Substitutions in a minibinder for ThiS

The target is the sulfur carrier protein ThiS from Bacteroidota.

Target sequence: MKIILNNREEVFEQDKITVNQLLELKSFSFKMLVIKLNGQLIKKTDYDTTFVQDGDDLMVLHLISGG

Starting binder sequence: DHMYSPEEIEEVLEELSGYPPEVRLFVRIRLLMANLMELMGDFNRMKRRGELSDEDERYIEEAMMAQYRYIQRLVRRYRRLLAQ

Predicted complex (target, then binder):
């Protein structure tokens, strides 16, 4: 799939994965994350049931020090 | 409706590499505040719609508070730079 991740194009081998699977593939291990999918805030309890697929716009924002 | 990724923030600050540290710090604070304001707006909308469990509400509130406390530290540093 081809998506927009953090305002940049990114290509994944998979056609459809969960938010948590994407976090694992990118090694995003931050303790506190804010995730928006297609402009909508995604609840942490939905990370395993929310899918990312071709053409999606995903923002993964870590909110800790270091900006 | 726009959020700045950490990478985008660093790119903006790199473009300002010729500016004094206090100017670059002020811009960082502004961009982080813009992200926090957008998140607060999203949170309030979901809350009004009853879309948040107590667990999700606590998580997002904690994240917003952590970001706010970080911004407050940057504001204090900014004030110290201006006083030099």
């Amino acid at each position: 799939m081809k998506i927009i991740l953090n305002n940049r194009e990114e290509v994944f081998e998979q056609d459809k994965i969960t938010v948590n699977q994407l976090l694992e593939l990118k090694s995003f291990s931050f303790k506190m994350l804010v995730i928006k999918l297609n402009g909508q805030l995604i609840k942490k309890t939905d990370y395993d049931t929310t899918f990312v697929q071709d053409g999606d716009d995903l923002m993964v924002l870590h909110l800790i020090s270091g900006g | 409706d726009h959020m700045y990724s950490p990478e985008e923030i660093e790119e903006v600050l790199e473009e300002l590499s010729g500016y004094p540290p206090e100017v670059r710090l002020f811009v960082r604070i502004r961009l982080l505040m813009a992200n926090l304001m957008e998140l607060m707006g999203d949170f309030n909308r979901m809350k009004r719609r009853g879309e948040l469990s107590d667990e999700d509400e606590r998580y997002i509130e904690e994240a917003m508070m952590a970001q706010y406390r970080y911004i407050q530290r940057l504001v204090r540093r900014y004030r110290r730079l201006l006083a030099q």

All structures and binding outcomes here are computed predictions, not measurements.

Round 1. Should M3K/Y59M be avoided in the starting binder, the first reference?

Prediction: Yes, modelled binding drops sharply. Binder Met3 lies against target Lys36 and Leu61, while binder Tyr59 hydrogen-bonds to the target's Leu33 backbone. The variant cannot be placed reliably on the target, so neither substitution can be singled out.

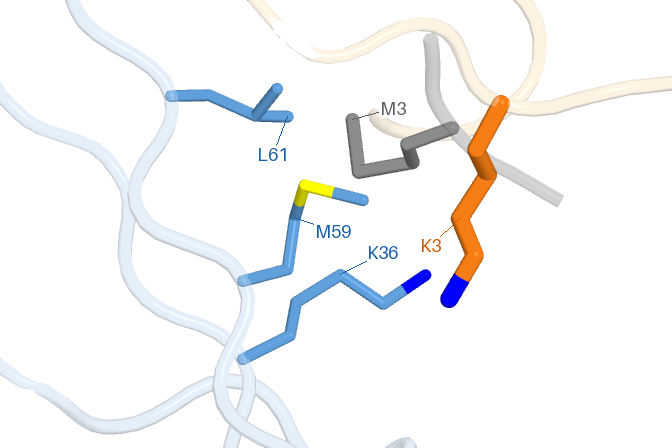
M3K near target Lys36, Met59 and Leu61, with the old side chain gray, the new one orange and target residues blue. Dashes in these pictures mark polar contacts in a single prediction; the text goes by what most predictions agree on, which may be fewer bonds.

Round 2. Where does the P6N variant land relative to the reference?

Prediction: Above it, so P6N is carried forward. Binder Pro6 only rests against target His62. Asparagine keeps that contact and hydrogen-bonds to the histidine's backbone and side chain, a plausible source of the gain. The binder's Gln67 and Tyr70 also pick up target Ile64.

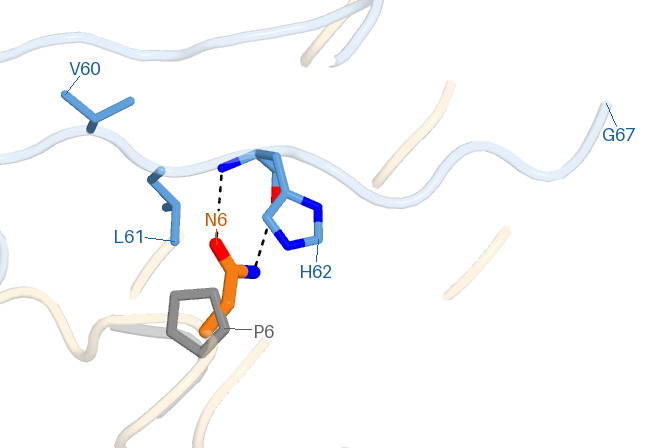
P6N near target Leu61 and His62.

Round 3. In which direction does N6Q/E8D shift affinity?

Prediction: Neither; expected affinity is about unchanged, and the reference stays. The longer Gln6 of the binder loses target His62, while binder Asp8 keeps a hydrogen bond to target Asn7 and adds a salt bridge to target Arg8. Loss and gain may cancel.

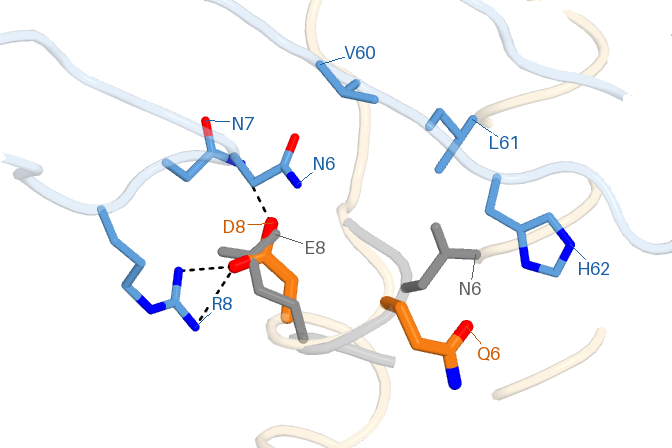
N6Q/E8D near target Asn7, Arg8 and His62.

Round 4. Claim: M3H/F43I binds better than the reference. Agree or disagree?

Prediction: Disagree; it is computed to bind far worse. Binder His3 contacts target Lys36, Met59 and Leu61, and binder Ile43 settles against target Leu41. However, position 3 loses its backbone hydrogen bond to target Asn7, and binder Glu38 its salt bridge to target Lys36. These polar losses may outweigh the added packing.

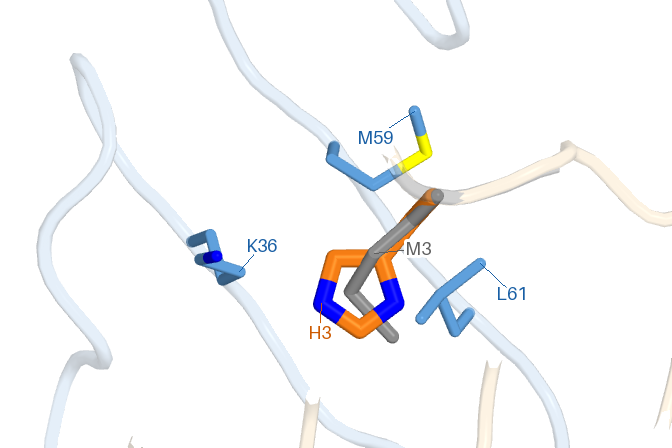
M3H near target Lys36, Met59 and Leu61.

Round 5. If E62R were adopted, would it be worth keeping?

Prediction: Not especially; modelled binding barely changes, and Glu62 stays in the binder. Either side chain only grazes target Met32, which may explain why reversing the charge matters so little.

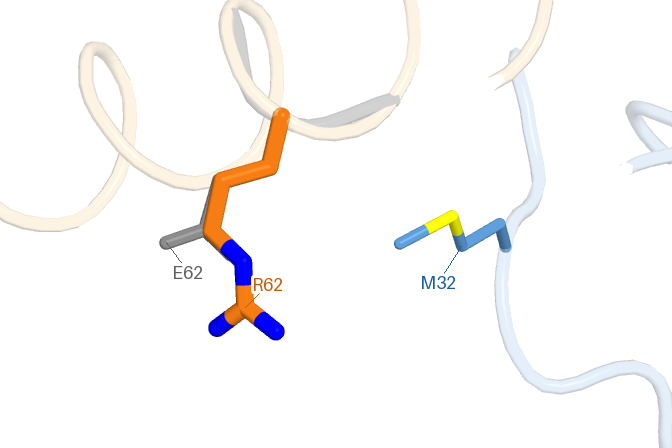
E62R near target Met32.

Round 6. Should S53T/I60L be avoided?

Prediction: No, it boosts predicted binding and becomes the reference. In the binder's third helix, Leu60 sits against target Leu41, which isoleucine only brushed; the different branching may fit this hydrophobic spot better. Binder Thr53, in the preceding loop, lightly touches target Thr45, and binder Asp56 gains a hydrogen bond to the target's Lys44 backbone. Either substitution could be responsible.

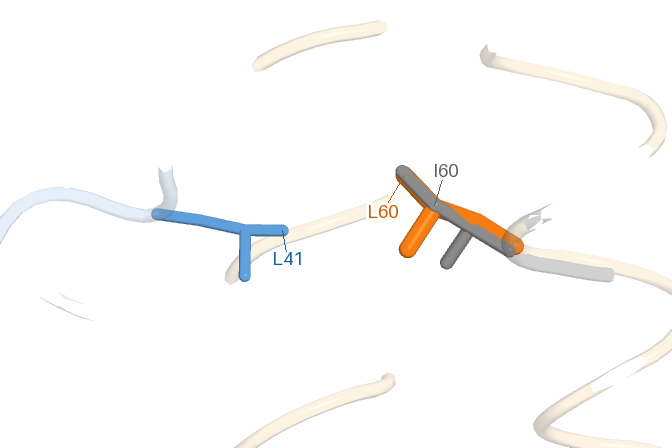
I60L near target Leu41.

Round 7. Where does E7A/E8Q land relative to the reference?

Prediction: Below it. In the binder's first helix, Ala7 gives up a salt bridge to target Arg8, and Gln8 still touches target Asn7 but no longer hydrogen-bonds to it. Removing negative charge near an arginine plausibly accounts for the decline.

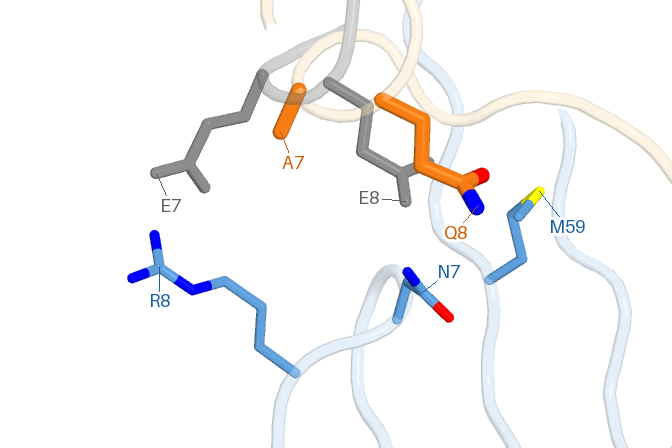
E7A/E8Q near target Asn7 and Arg8.

Round 8. Which way does E38R/L39M move affinity?

Prediction: Downward; affinity is expected to drop. In the binder's second helix, Arg38 replaces a salt bridge to target Lys36 with a like charge that hardly reaches it. Binder Met39 keeps target Val34 but trades target Leu41 for Leu61 and Leu63. Either change could be costly.

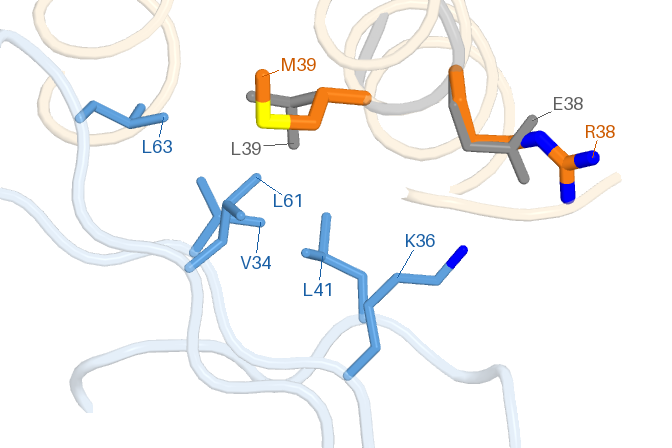
E38R/L39M near target Val34, Lys36, Leu41, Leu61 and Leu63.

Round 9. Claim: Q67E makes a better binder than the reference. Agree or disagree?

Prediction: Disagree; computed binding is about equal, and the reference stands. Glutamate, similar in shape to glutamine, keeps the contact with target Leu63 and the hydrogen bond to the target's Ile64 backbone.

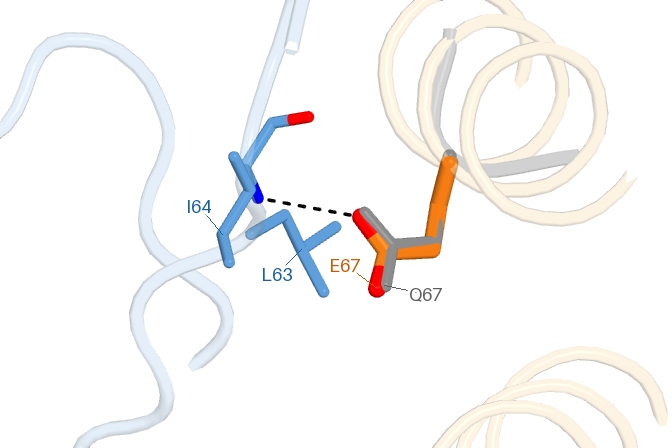
Q67E near target Leu63 and Ile64.

Round 10. Would S5I/L39Q be worth keeping?

Prediction: No, modelled binding declines steeply. Binder Ile5 touches target Asn6 and Met59 as serine did, but binder Gln39 loses target Leu41, and binder Asn35 slips off target Leu61. A polar amide probably suits this hydrophobic patch poorly, though its effect is not isolated.

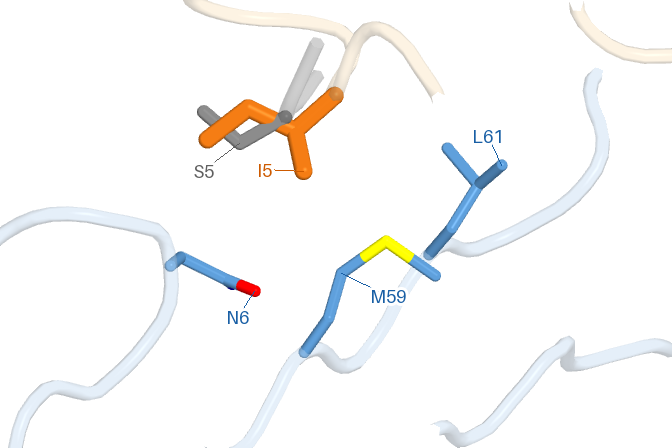
S5I near target Asn6, Met59 and Leu61.

Round 11. Should E62T be avoided?

Prediction: Not necessarily; it is predicted to be neutral, and the reference is unchanged. The shorter Thr62 of the binder draws back from target Met32 while binder Ala63 closes in, perhaps compensating.

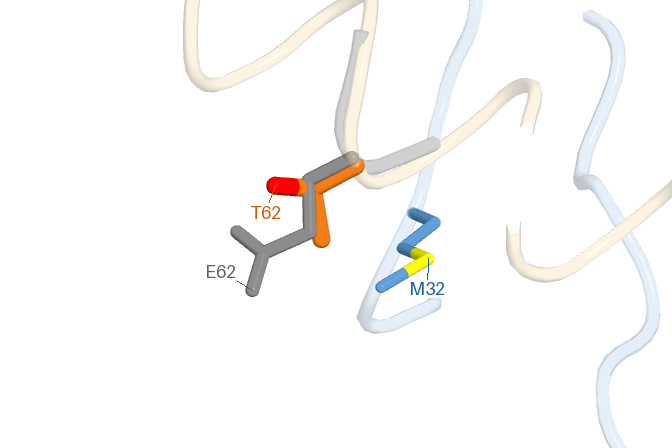
E62T near target Met32.

Round 12. Where does L32E/A66V land relative to the reference?

Prediction: Above it, and both substitutions are carried forward. Binder Val66 rests against target Ser65, which the smaller alanine scarcely reached. Binder position 32 has no lasting target contact before or after, so valine is the more obvious explanation, though an indirect effect of Glu32 remains possible. Elsewhere, binder Met3 gains target Val34 and Met59, and binder Glu7 hydrogen-bonds to target Asn6.

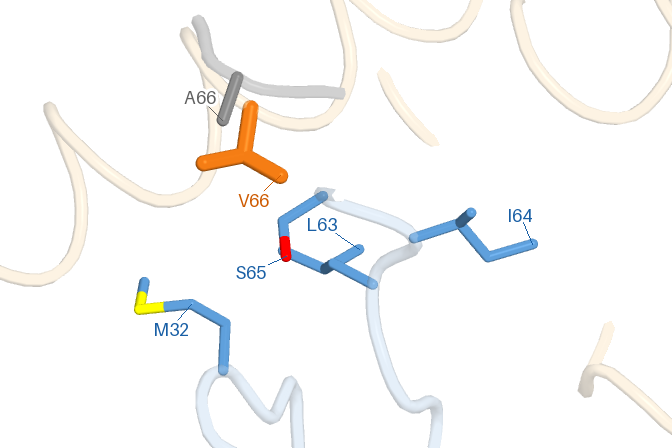
A66V near target Met32 and Ser65.

Round 13. In which direction does Y59M/V66S shift affinity?

Prediction: Downward; expected affinity falls a long way. Binder Met59 still touches target Lys44 but loses tyrosine's contact with target Met32 and its hydrogen bond to the target's Leu33 backbone. Binder Ser66 exchanges target Ser65 for contact with Met32 and hydrogen bonding to Gly66. Together with round 1, this suggests that tyrosine's ring and hydroxyl matter, although Y59M is not tested alone.

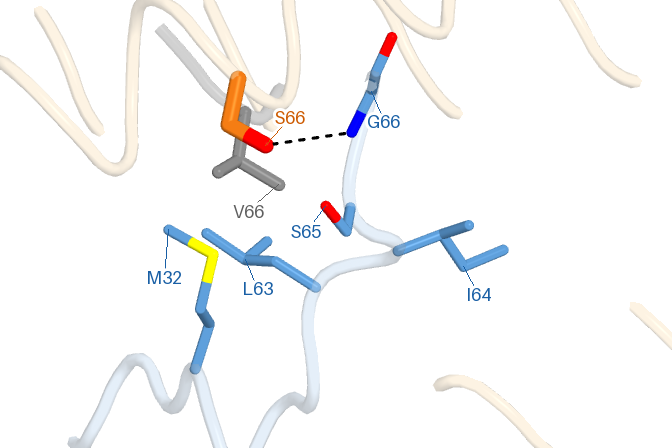
V66S near target Met32, Ser65 and Gly66.

Round 14. Claim: N6D/E38G improves on the reference. Agree or disagree?

Prediction: Disagree; it is modelled to bind worse. Binder Asp6 holds the side chain of target His62 but loses its backbone, perhaps because aspartate lacks asparagine's hydrogen-bond donor. Binder Gly38 forfeits the salt bridge to target Lys36. A new backbone hydrogen bond from binder Asp1 to that lysine apparently cannot compensate.

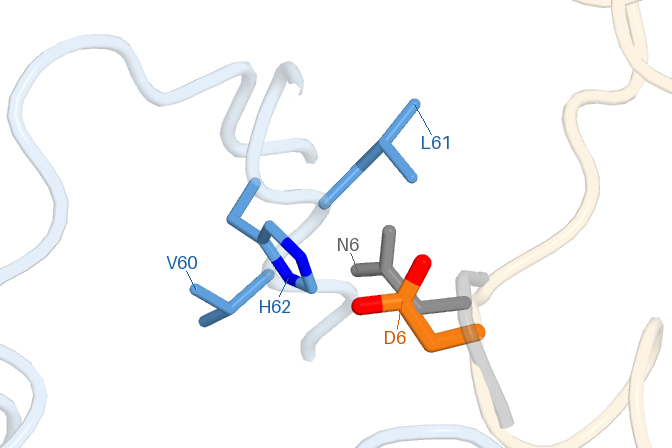
N6D near target Leu61 and His62.

Round 15. If E8D/N35S were adopted, would it be worth keeping?

Prediction: No, computed binding declines. Binder Asp8 retains only its hydrogen bond to target Asn7, without the salt bridge seen in round 3, and binder Ser35 falls short of target Leu61. Shortening these side chains seems to sacrifice useful packing.

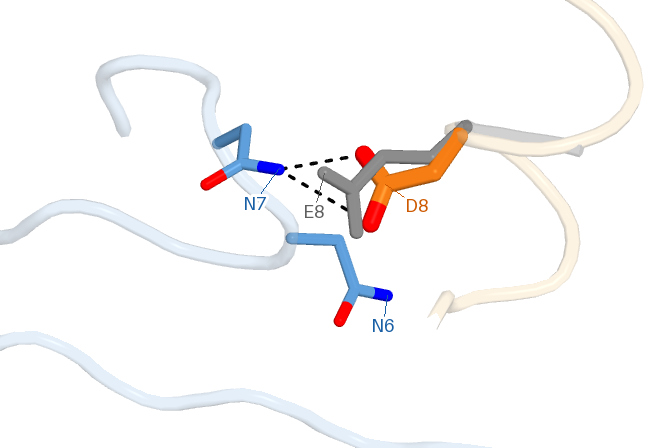
E8D near target Asn6 and Asn7.

Round 16. Should S5G/A63K be avoided?

Prediction: Yes, predicted binding drops greatly. Binder Lys63 reaches beyond alanine, contacting target Met32 and Leu63 and hydrogen-bonding to the target's Lys31 backbone. Yet binder Gly5 leaves target Asn6, and the binder's Asn6 and Glu7 lose hydrogen bonds to target His62 and Asn6, respectively. Glycine may loosen the start of the first helix, or lysine's bulk may shift the binder.

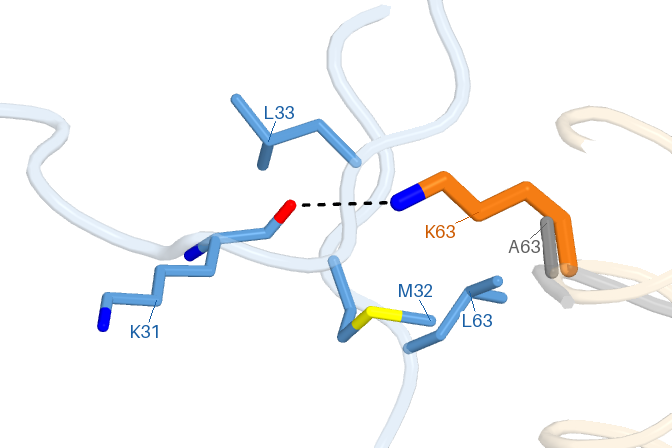
A63K near target Lys31, Met32 and Leu63.

Round 17. Which way does N6S/A63L move affinity?

Prediction: Downward; affinity is expected to fall. Binder Leu63 adds packing against target Met32 and Leu63, but the short Ser6 of the binder no longer hydrogen-bonds to target His62. Binder Tyr59 also exchanges target Met32 for a hydrogen bond to the target's Lys31 backbone, so leucine may be competing with it for space.

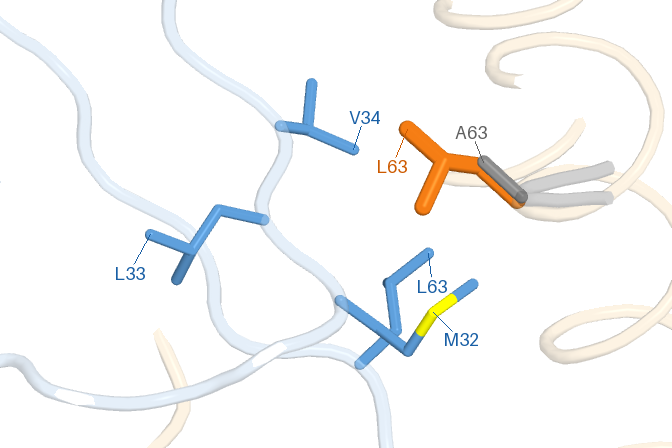
A63L near target Met32 and Leu63.

The best design overall is the reference from round 12. It carries P6N/L32E/S53T/I60L/A66V and is predicted to bind far better than the start, with a confidently modelled interface.

Final binder sequence: DHMYSNEEIEEVLEELSGYPPEVRLFVRIRLEMANLMELMGDFNRMKRRGELTDEDERYLEEAMMVQYRYIQRLVRRYRRLLAQ

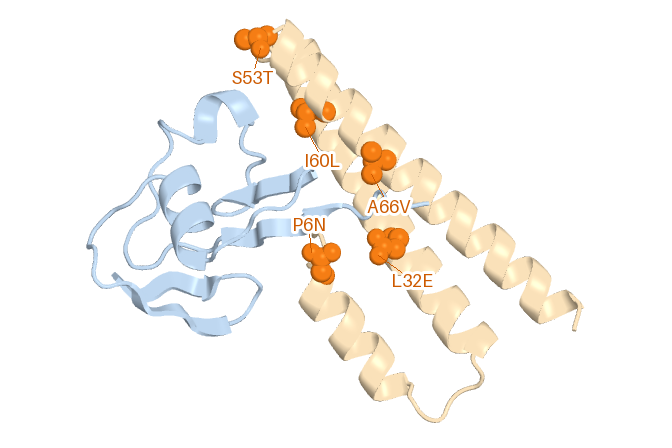
The final complex, with the target pale blue, the binder pale orange and side chains that differ from the start as orange spheres.

Near the binder's N-terminus, the predictions favor Met3 against target Val34, Lys36 and Met59, and acidic residues at 7, 8 and 11 facing target Asn6, Asn7 and Arg8. They also favor binder Asn6 at target His62, the only gain traced to a single substitution, although glutamine is tolerated there alongside E8D.

In the second helix, they favor Asn35 on target Leu61, acidic Glu38 and Asp42 at target Lys36, and hydrophobic Leu39 across target Val34 and Leu41. In the third, they favor Asp56 hydrogen-bonded to target Thr45, Tyr59 at the target's Leu33 backbone, Leu60 on target Leu41 and Val66 on target Ser65. Binder positions 62 and 67 tolerate the changes tried.

On evidence from paired substitutions, the predictions disfavor replacing binder Met3, Leu39 or Tyr59, removing the acids that face target Arg8 and Lys36, and enlarging binder Ala63. New contacts often fail to improve predicted binding when existing hydrogen bonds or salt bridges are lost in exchange.